# Designing an antibody against a Nocardia peptidase inhibitor family I36 protein

Target sequence: MMSVRRILAALTVAAAAATTGTVLYAAPAAAQPCPEGKLCLWVDPDAGGRALTLGAGQNIAGLEQPYFQNVNSLFNNTDENVCFYTDPDFTGDSVGVAGHQFIGDTETELPIGSNISSVRWETC

Starting Fv, with its heavy chain (HC) and light chain (LC) each numbered sequentially: VH: EVQLVESGGGLVQPGGSLRLSCAASGFTLSSYRMSWVRQAPGKGLEWVATIERSGLRTYYLDSVKGRFTISRDSSKNTLYLQMNSLRAEDTAVYYCAPDPRGENQYWGQGTLVTVSS VL: DIQMTQSPSSLSASVGDRVTITCKASQNIYKGLAWYQQKPGKAPKTLIYLSNQLDTGVPSRFSGSGSGTDFTLTISSLQPEDFATYFCLQFLKYPQTFGQGTKVEIK

Here is the predicted structure of the unmutated complex.
């Protein structure tokens, strides 16, 4: 049966993933960008590059290098609203991101672009 | 090896135009914020313009707004500065460099622009 | 616009001396400051970004500190190759602005 062969190929894909798919570090990291209950910030679009992972409620008054005004994608994988600010200490222009929202390219999807300096857990 | 090479400088009369180029090798230029910074002879450094990674936002020194245009061509991995209506005070060595927020902190050698009658 | 006032404008020091250069912002820039070194006839070189983070390959005798409005570049033991002009840059807000520079001369 053709569908059985496709199912077996899919099952062997799981075995192929077990065969050292782990040497493809980039592929596993790209497939699982952000754990449930976390906010993840990336230096590159589409969950690319270095990642900073924050828990819900973890306010950051000033991001550090390389994330300071250099957040190019993000995933709010929490149930809570979070606000991003252009300036440190939760000042300047802001944008809110609802829970479970993925922003694949902040420069095209957010009014403040990648210019995020601080993060506060609130509705704005 | 990362390298930035500026070119296109020269002598031009006031009111004239030049286009500066900055060819990048060893990294993808369009993955970073890129800036032009200039230095008048015997003077300090002055920021001129920045282009964001996406190209959607550009920023300029007030004295060059409307006269200069920062742009790039991703297929050539090259940054540009189109300079129109040049003035004597635009005389400087022009450098290209990534914005300090990025991790790739390299400078080109510069190209001299002289605006004189 | 944010103005950056750098001091001193020049200094002379001996090899082995501790050298301190300051940069003052006209308003709070948090840690949005970088330091550059420029030798005569050469392009600038990045030393420090985000106030206190050394760029790759920069000798550990260089350090930066400060937040808000007051920033310091320190060379803990001056070497002959440190003869140069040093600039700070604020990059928190556009237009980005440099300090006037500090020329360090080795006796």
């Amino acid at each position: 049966m053709m569908s059985v062969r496709r199912i077996l190929a899919a099952l062997t894909v799981a075995a192929a993933a077990a065969t050292t798919g782990t040497v493809l570090y980039a592929a596993p990291a790209a497939a699982q960008p952000c754990p449930e209950g976390k906010l993840c910030l990336w230096v590159d679009p589409d969950a690319g590059g270095r990642a900073l992972t924050l828990g819900a409620g973890q306010n950051i008054a000033g991001l550090e290098q390389p994330y300071f005004q250099n957040v190019n994608s993000l995933f709010n994988n929490t149930d809570e609203n979070v606000c991003f600010y252009t300036d440190p200490d939760f000042t300047g222009d802001s944008v809110g991101v609802a829970g479970h929202q993925f922003i694949g390219d902040t420069e095209t999807e957010l009014p403040i672009g990648s210019n995020i300096s601080s993060v506060r857990w609130e509705t704005c | 090896e990362v390298q930035l090479v500026e070119s296109g400088g020269g002598l031009v009369q006031p009111g004239g135009s030049l286009r500066l180029s900055c060819a990048a090798s060893g990294f993808t230029l369009s993955s970073y914020r890129m800036s032009w910074v200039r230095q008048a002879p015997g003077k300090g450094l002055e920021w001129v313009a920045t282009i964001e990674r996406s190209g959607l936002r550009t920023y300029y020194l007030d004295s060059v707004k409307g006269r200069f245009t920062i742009s790039r061509d991703s297929s050539k991995n090259t940054l540009y500065l189109q300079m129109n209506s040049l003035r004597a005070e635009d005389t400087a060595v022009y450098y290209c460099a990534p914005d300090p927020r990025g991790e790739n902190q390299y400078w080109g050698q510069g190209t001299l622009v002289t605006v004189s009658s | 616009d944010i103005q950056m006032t750098q001091s001193p404008s020049s200094l002379s020091a001996s090899v082995g001396d501790r050298v301190t250069i300051t940069c003052k912002a006209s308003q709070n820039i948090y840690k949005g400051l970088a330091w550059y070194q420029q030798k005569p006839g050469k392009a600038p070189k990045t030393l420090i970004y985000l106030s206190n983070q050394l760029d790759t390959g920069v000798p550990s005798r260089f350090s930066g500190s400060g937040s808000g409005t007051d920033f310091t570049l320190t060379i803990s033991s001056l070497q002959p190759e440190d003869f140069a002009t040093y600039f700070c840059l604020q990059f928190l807000k556009y237009p980005q602005t440099f300090g006037q520079g500090t020329k360090v001369e080795i006796k």

All structures and binding changes here are computed predictions, not measurements.

## HC CDR3 and target Gln69

HC R101Y + LC G32A gives a large predicted loss. Tyr101 keeps the arginine's hydrogen bond to target Gln69, and Ala32 meets target Phe68 more fully than glycine did. However, HC Glu103 loses its salt bridge to target Arg50, and LC contacts with target Glu64 and Gln65 disappear, so the cost may lie nearby.

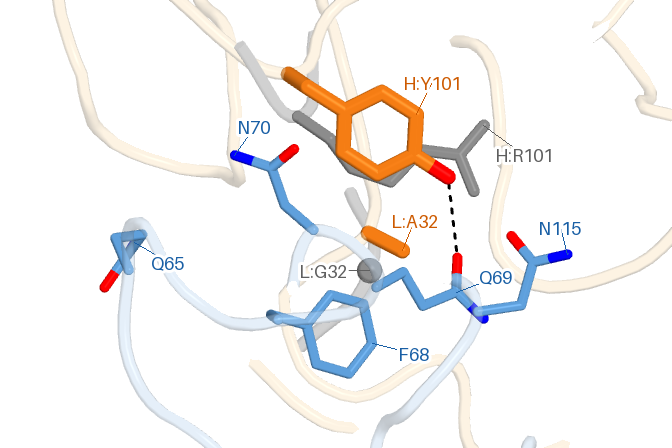
HC R101Y + LC G32A near target Phe68 and Gln69, with old side chains gray, new ones orange and target residues blue. Each close-up shows one of several predicted models, with close polar atoms joined by dashes; the text follows the consensus of the predictions, so the two can differ.

For HC R101P + E103Y, predicted affinity is lower. Arg101 held target Gln69, while Glu103 touched target Pro66 and paired with Arg50. Neither replacement keeps a steady contact: proline cannot donate a hydrogen bond, and tyrosine lacks the negative charge.

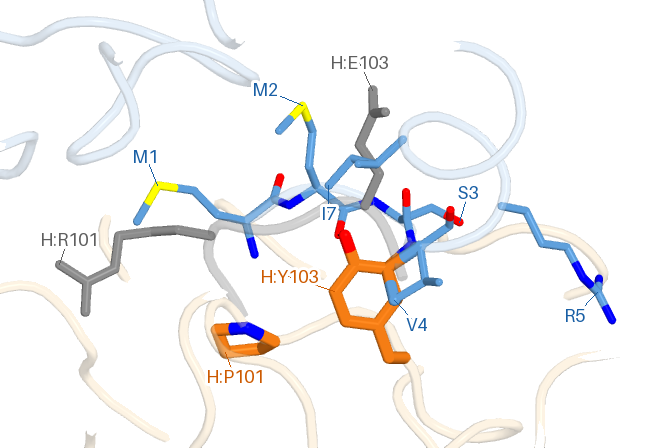
HC R101P + E103Y, with the old binder overlaid on the new pose and target Met1 to Arg5 and Ile7 drawn.

## The two flanks, around target Glu107 and Pro88

HC E52T + R57N ranks far worse, and the model cannot place the antibody reliably. In the parent sequence, Glu52 hydrogen-bonds to target Asn115 despite sitting near the like-charged Glu107, and Arg57 reaches the backbone of target Glu107 and Pro111. The shorter replacements may not span those gaps.

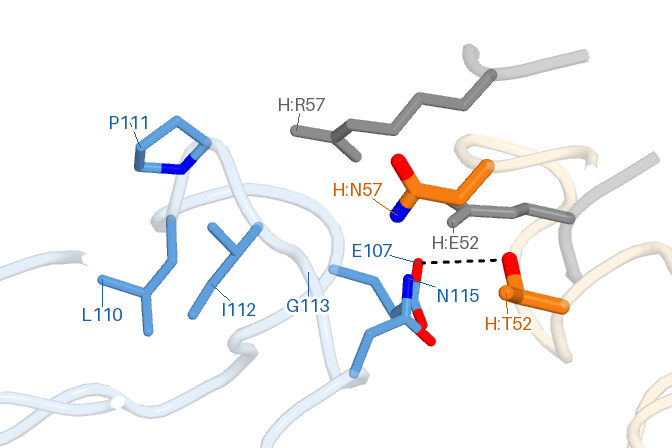
HC E52T + R57N near target Glu107, Pro111 and Asn115.

The predicted effect of HC E52R + LC L92I is strongly negative, again with an uncertain pose. Arginine looks like a natural partner for target Glu107, but could crowd a loop that already carries HC Arg53 and Arg57. Isoleucine's branching might also disturb the fit Leu92 had against target Phe68 and Pro88.

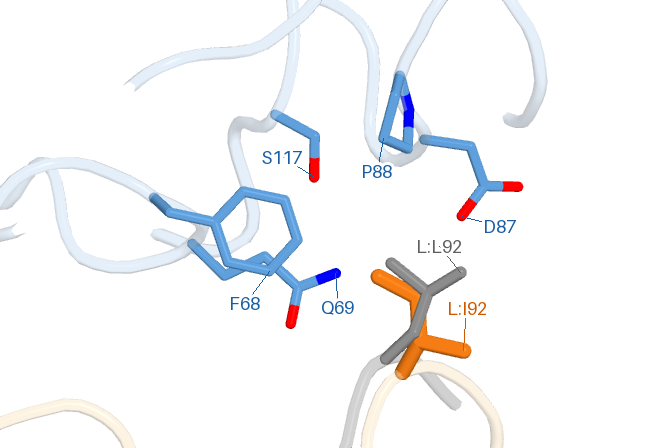
LC L92I near target Phe68, Gln69 and Pro88.

HC R101L + LC Y30L is predicted to bind much more weakly. Leu101 cannot hydrogen-bond to target Gln69 and only grazes it. Leu30 keeps the tyrosine's contact with target Pro88 and adds Gly62 and Phe68, but the antibody shifts, and HC Arg33 and Arg53 each give up a hydrogen bond.

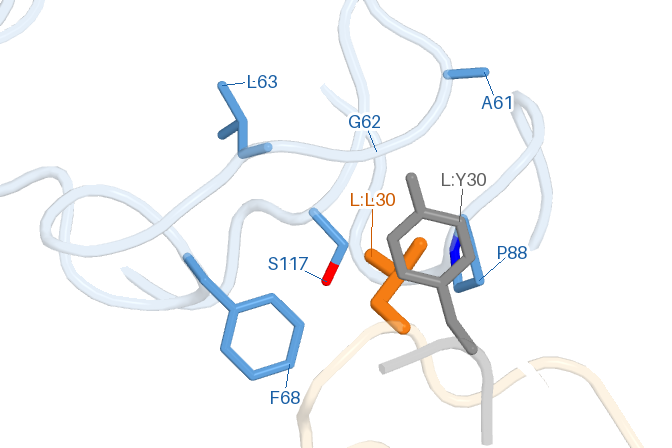
LC Y30L near target Gly62, Phe68 and Pro88.

A large predicted loss follows HC S54D + LC N28F, with no dependable pose. Ser54 hydrogen-bonded to target Glu107, which would probably repel an aspartate. LC Asn28 had no steady contact, so the phenylalanine's role is unclear.

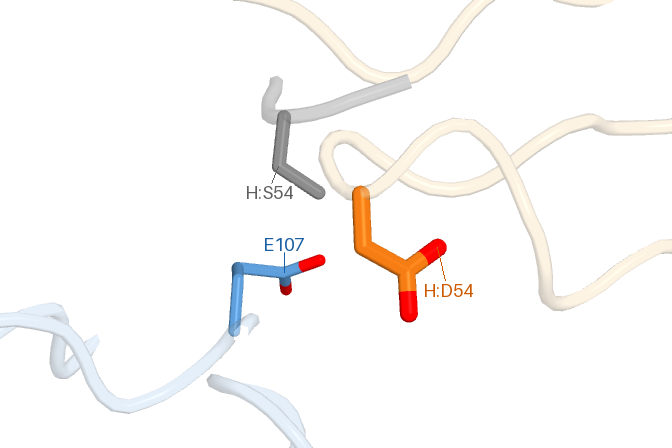
HC S54D beside target Glu107.

HC R53S + R57K also ranks far worse and leaves the binding mode unresolved. Arg53 formed salt bridges with target Asp105 and Glu107 and a hydrogen bond with Asn72, a network serine is unlikely to replace. Lys57 keeps the charge but lacks arginine's broad hydrogen-bonding tip.

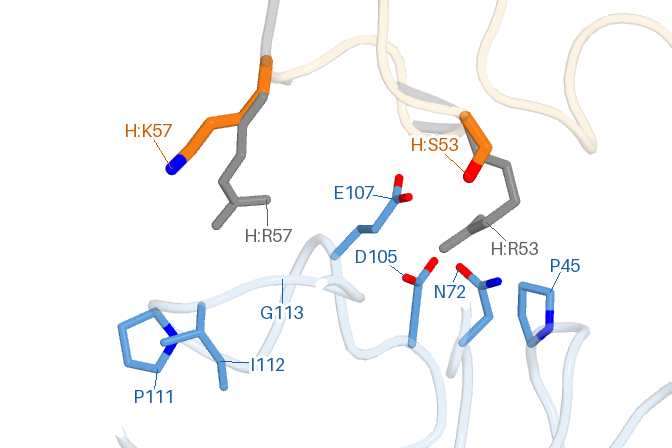
HC R53S + R57K overlaid on the parent pose, near target Asn72, Asp105, Glu107 and Pro111.

With HC S54Y + G102L, predicted affinity is much lower and the placement is unreliable. Tyrosine may be too large for the serine's spot against target Glu107. Gly102 had no lasting target contact, though leucine could restrict the CDR3 backbone.

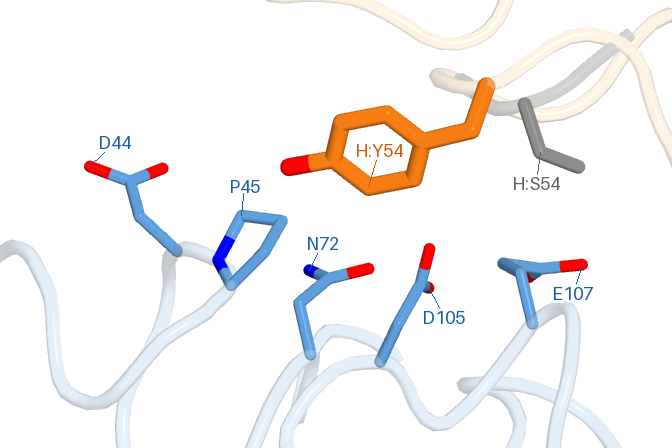
HC S54Y near target Asp105 and Glu107.

## The LC loops and target Phe68

LC Y30M + F91Y produces a large predicted loss. Met30 still lies against target Pro88, and Tyr91 against target Phe68, just as their predecessors did. The contacts do not explain this result.

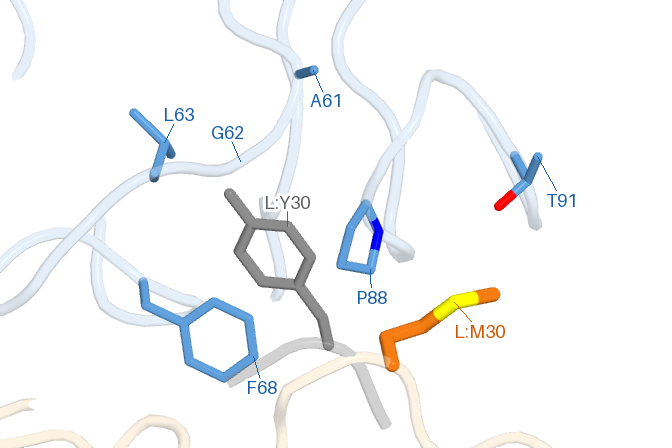
LC Y30M near target Phe68 and Pro88.

HC G102Q + LC L92G is predicted to bind more weakly. Like the glycine before it, Gln102 finds no stable partner. Gly92 keeps the backbone hydrogen bond to target Gln69 but gives up leucine's hydrophobic contacts with Phe68 and Pro88, a plausible cost.

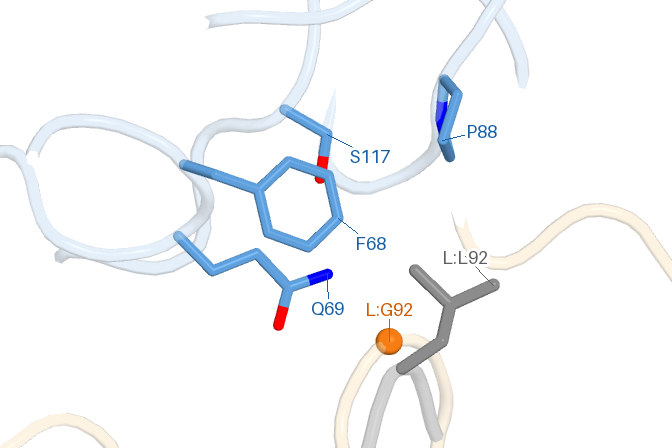
LC L92G near target Phe68, Gln69 and Pro88.

LC G32V + L92F gives a predicted gain. Val32 rests against target Phe68, which glycine only brushed. Phe92 trades the leucine's contacts for one with target Asp87, and LC Lys93 loses its salt bridge to that aspartate. Better covering of the Phe68 ring may help, though neither mutation is tested alone. This mutant becomes the parent sequence.

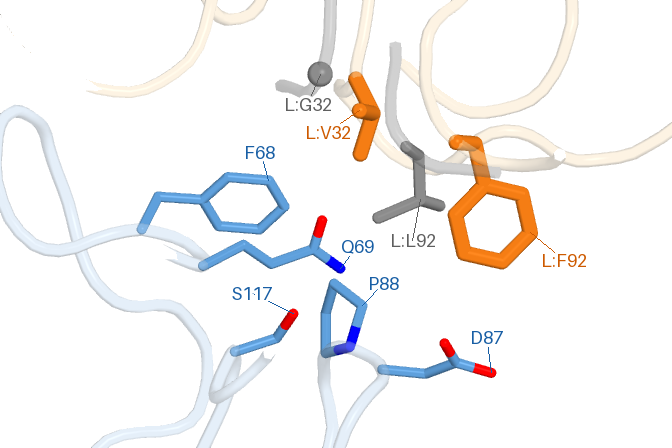
LC G32V + L92F near target Phe68, Asp87 and Pro88.

HC R101K + LC V32H ranks far worse. Lys101 hydrogen-bonds to the backbone of target Gln69 without nestling against the residue as arginine did, while His32 still meets target Phe68. The pose moves, and HC Glu103 loses target Arg50 and Pro66. Keeping the charge and the Phe68 contact is apparently not enough.

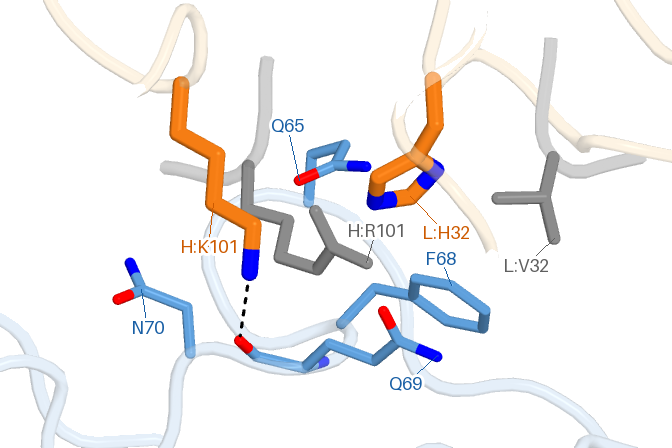
HC R101K + LC V32H near target Phe68 and Gln69.

## Polar contacts at target Glu107, Gln65 and Asp87

The predicted effect of HC R53H + S54P is strongly negative, and no trustworthy pose emerges. Histidine is shorter than arginine and mostly neutral, a poor substitute beside target Asp105 and Glu107. Proline removes both the hydroxyl and the backbone NH that Ser54 could offer Glu107.

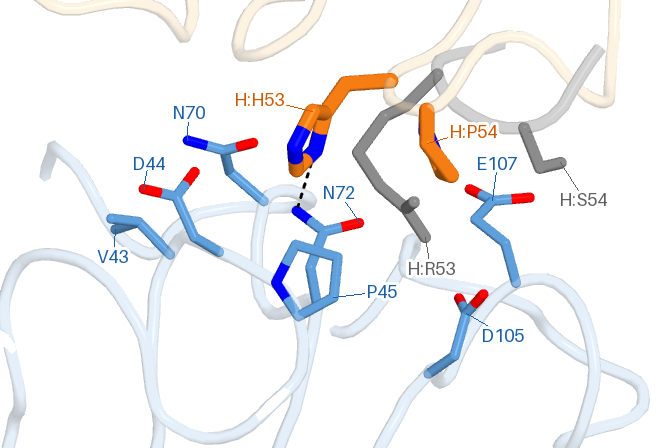
HC R53H + S54P near target Asn72, Asp105 and Glu107.

For LC K31E + S51A, predicted affinity is higher. Lys31 had no steady partner, whereas Glu31 lies against target Gln65 and hydrogen-bonds to it, a natural pairing of carboxylate and amide. Position 51 has no stable target contact before or after, so Glu31 is the likelier contributor, though it is not isolated. Both mutations join the parent sequence, in which LC Phe92 now touches target Phe68 and Gln69, and LC Lys93 again pairs with target Asp87.

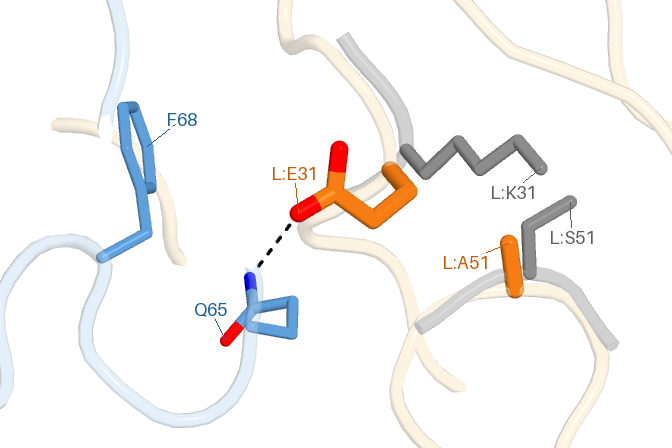
LC K31E + S51A near target Gln65 and Phe68, with the old binder overlaid on the new pose.

LC F92R + K93S is predicted to bind much more weakly. Arg92 stays against target Phe68 and takes over the Asp87 salt bridge from position 93, where serine makes no lasting contact. But the backbone hydrogen bond to target Gln69 goes, as does the bond from LC Glu31 to target Gln65. Relocating the salt bridge does not seem to compensate.

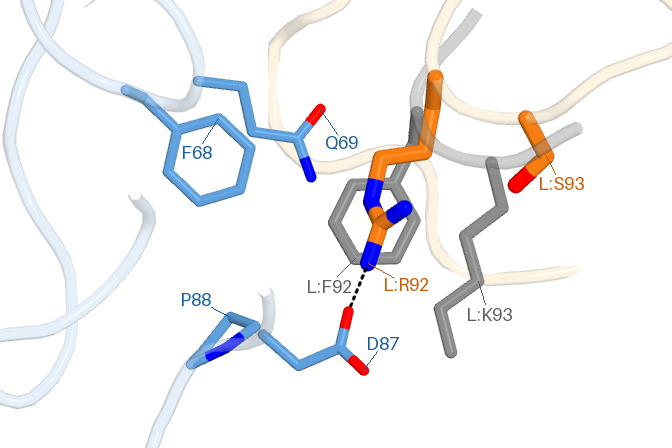
LC F92R + K93S near target Phe68, Gln69 and Asp87.

## HC CDR1 and CDR2, around target Ser114 and Thr108

HC R33K + S54N brings a large predicted loss. Arg33 hydrogen-bonded to target Ser114 and the Gln69 backbone, while Lys33 bonds to Asn115 instead. Asn54 stays against target Glu107, where serine sat, and adds a bond to Thr108. The pose shifts, however, and LC Phe92 loses its backbone bond to target Gln69.

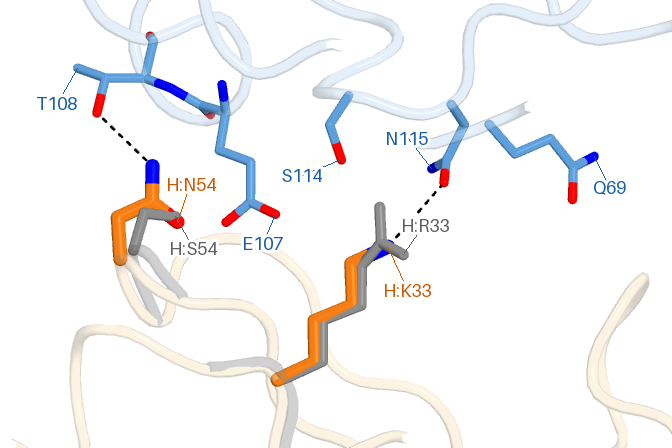
HC R33K + S54N near target Glu107, Thr108 and Asn115, with the old binder overlaid on the new pose.

HC R33K + L56I ranks better. Lys33 gives up the arginine's hydrogen bonds and only skims target Glu107 and Ser114, but Ile56 settles against target Thr108, which leucine merely grazed. HC Ser54 regains a hydrogen bond to target Glu107, and HC Arg101 gains one to target Gln65. Since R33K appears in both this mutant and the previous one, the difference between them lies at positions 54 and 56. Both mutations are kept.

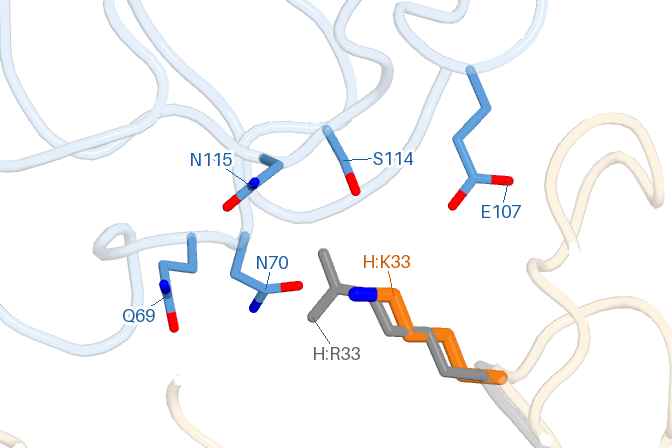
HC R33K near target Gln69, Glu107 and Ser114.

## What this target wants

The best design carries HC R33K + L56I and LC K31E + G32V + S51A + L92F. It ranks far better than the start, and its predicted interface is confident.

Final sequence: VH: EVQLVESGGGLVQPGGSLRLSCAASGFTLSSYKMSWVRQAPGKGLEWVATIERSGIRTYYLDSVKGRFTISRDSSKNTLYLQMNSLRAEDTAVYYCAPDPRGENQYWGQGTLVTVSS VL: DIQMTQSPSSLSASVGDRVTITCKASQNIYEVLAWYQQKPGKAPKTLIYLANQLDTGVPSRFSGSGSGTDFTLTISSLQPEDFATYFCLQFFKYPQTFGQGTKVEIK

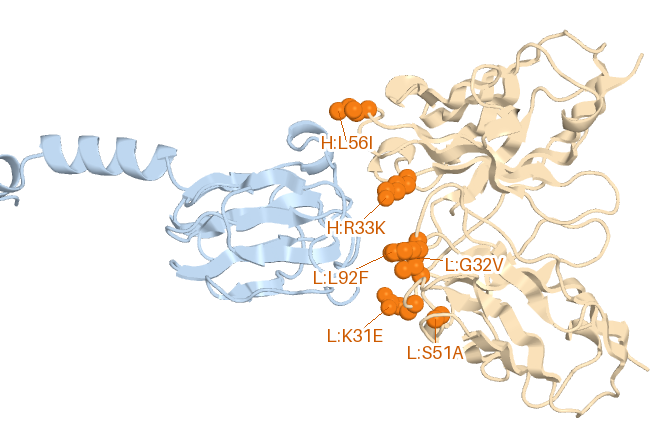
The final complex, with the target pale blue, the binder pale orange and mutated side chains as orange spheres.

Every mutant changes a pair of residues, so preferences at single positions are inferences. At target Asp105 and Glu107, the predictions favor long, positive hydrogen-bond donors, HC Arg53 and Arg57, with a small serine at HC 54 and a branched isoleucine at HC 56 against target Thr108. HC Glu52 is worth keeping despite its charge, as both mutants replacing it rank far worse.

Around target Phe68 and Pro88, the predictions favor hydrophobic and aromatic cover from LC Tyr30, Val32 and Phe92, with LC Lys93 paired to target Asp87. Target Gln65 suits polar partners, LC Glu31 and HC Arg101, with LC Leu50 alongside. Every mutant replacing that arginine ranks worse, even with lysine.

The changes to avoid are shortening the HC CDR2 arginines, putting acid, bulk or proline at HC 54, and placing glycine or arginine at LC 92.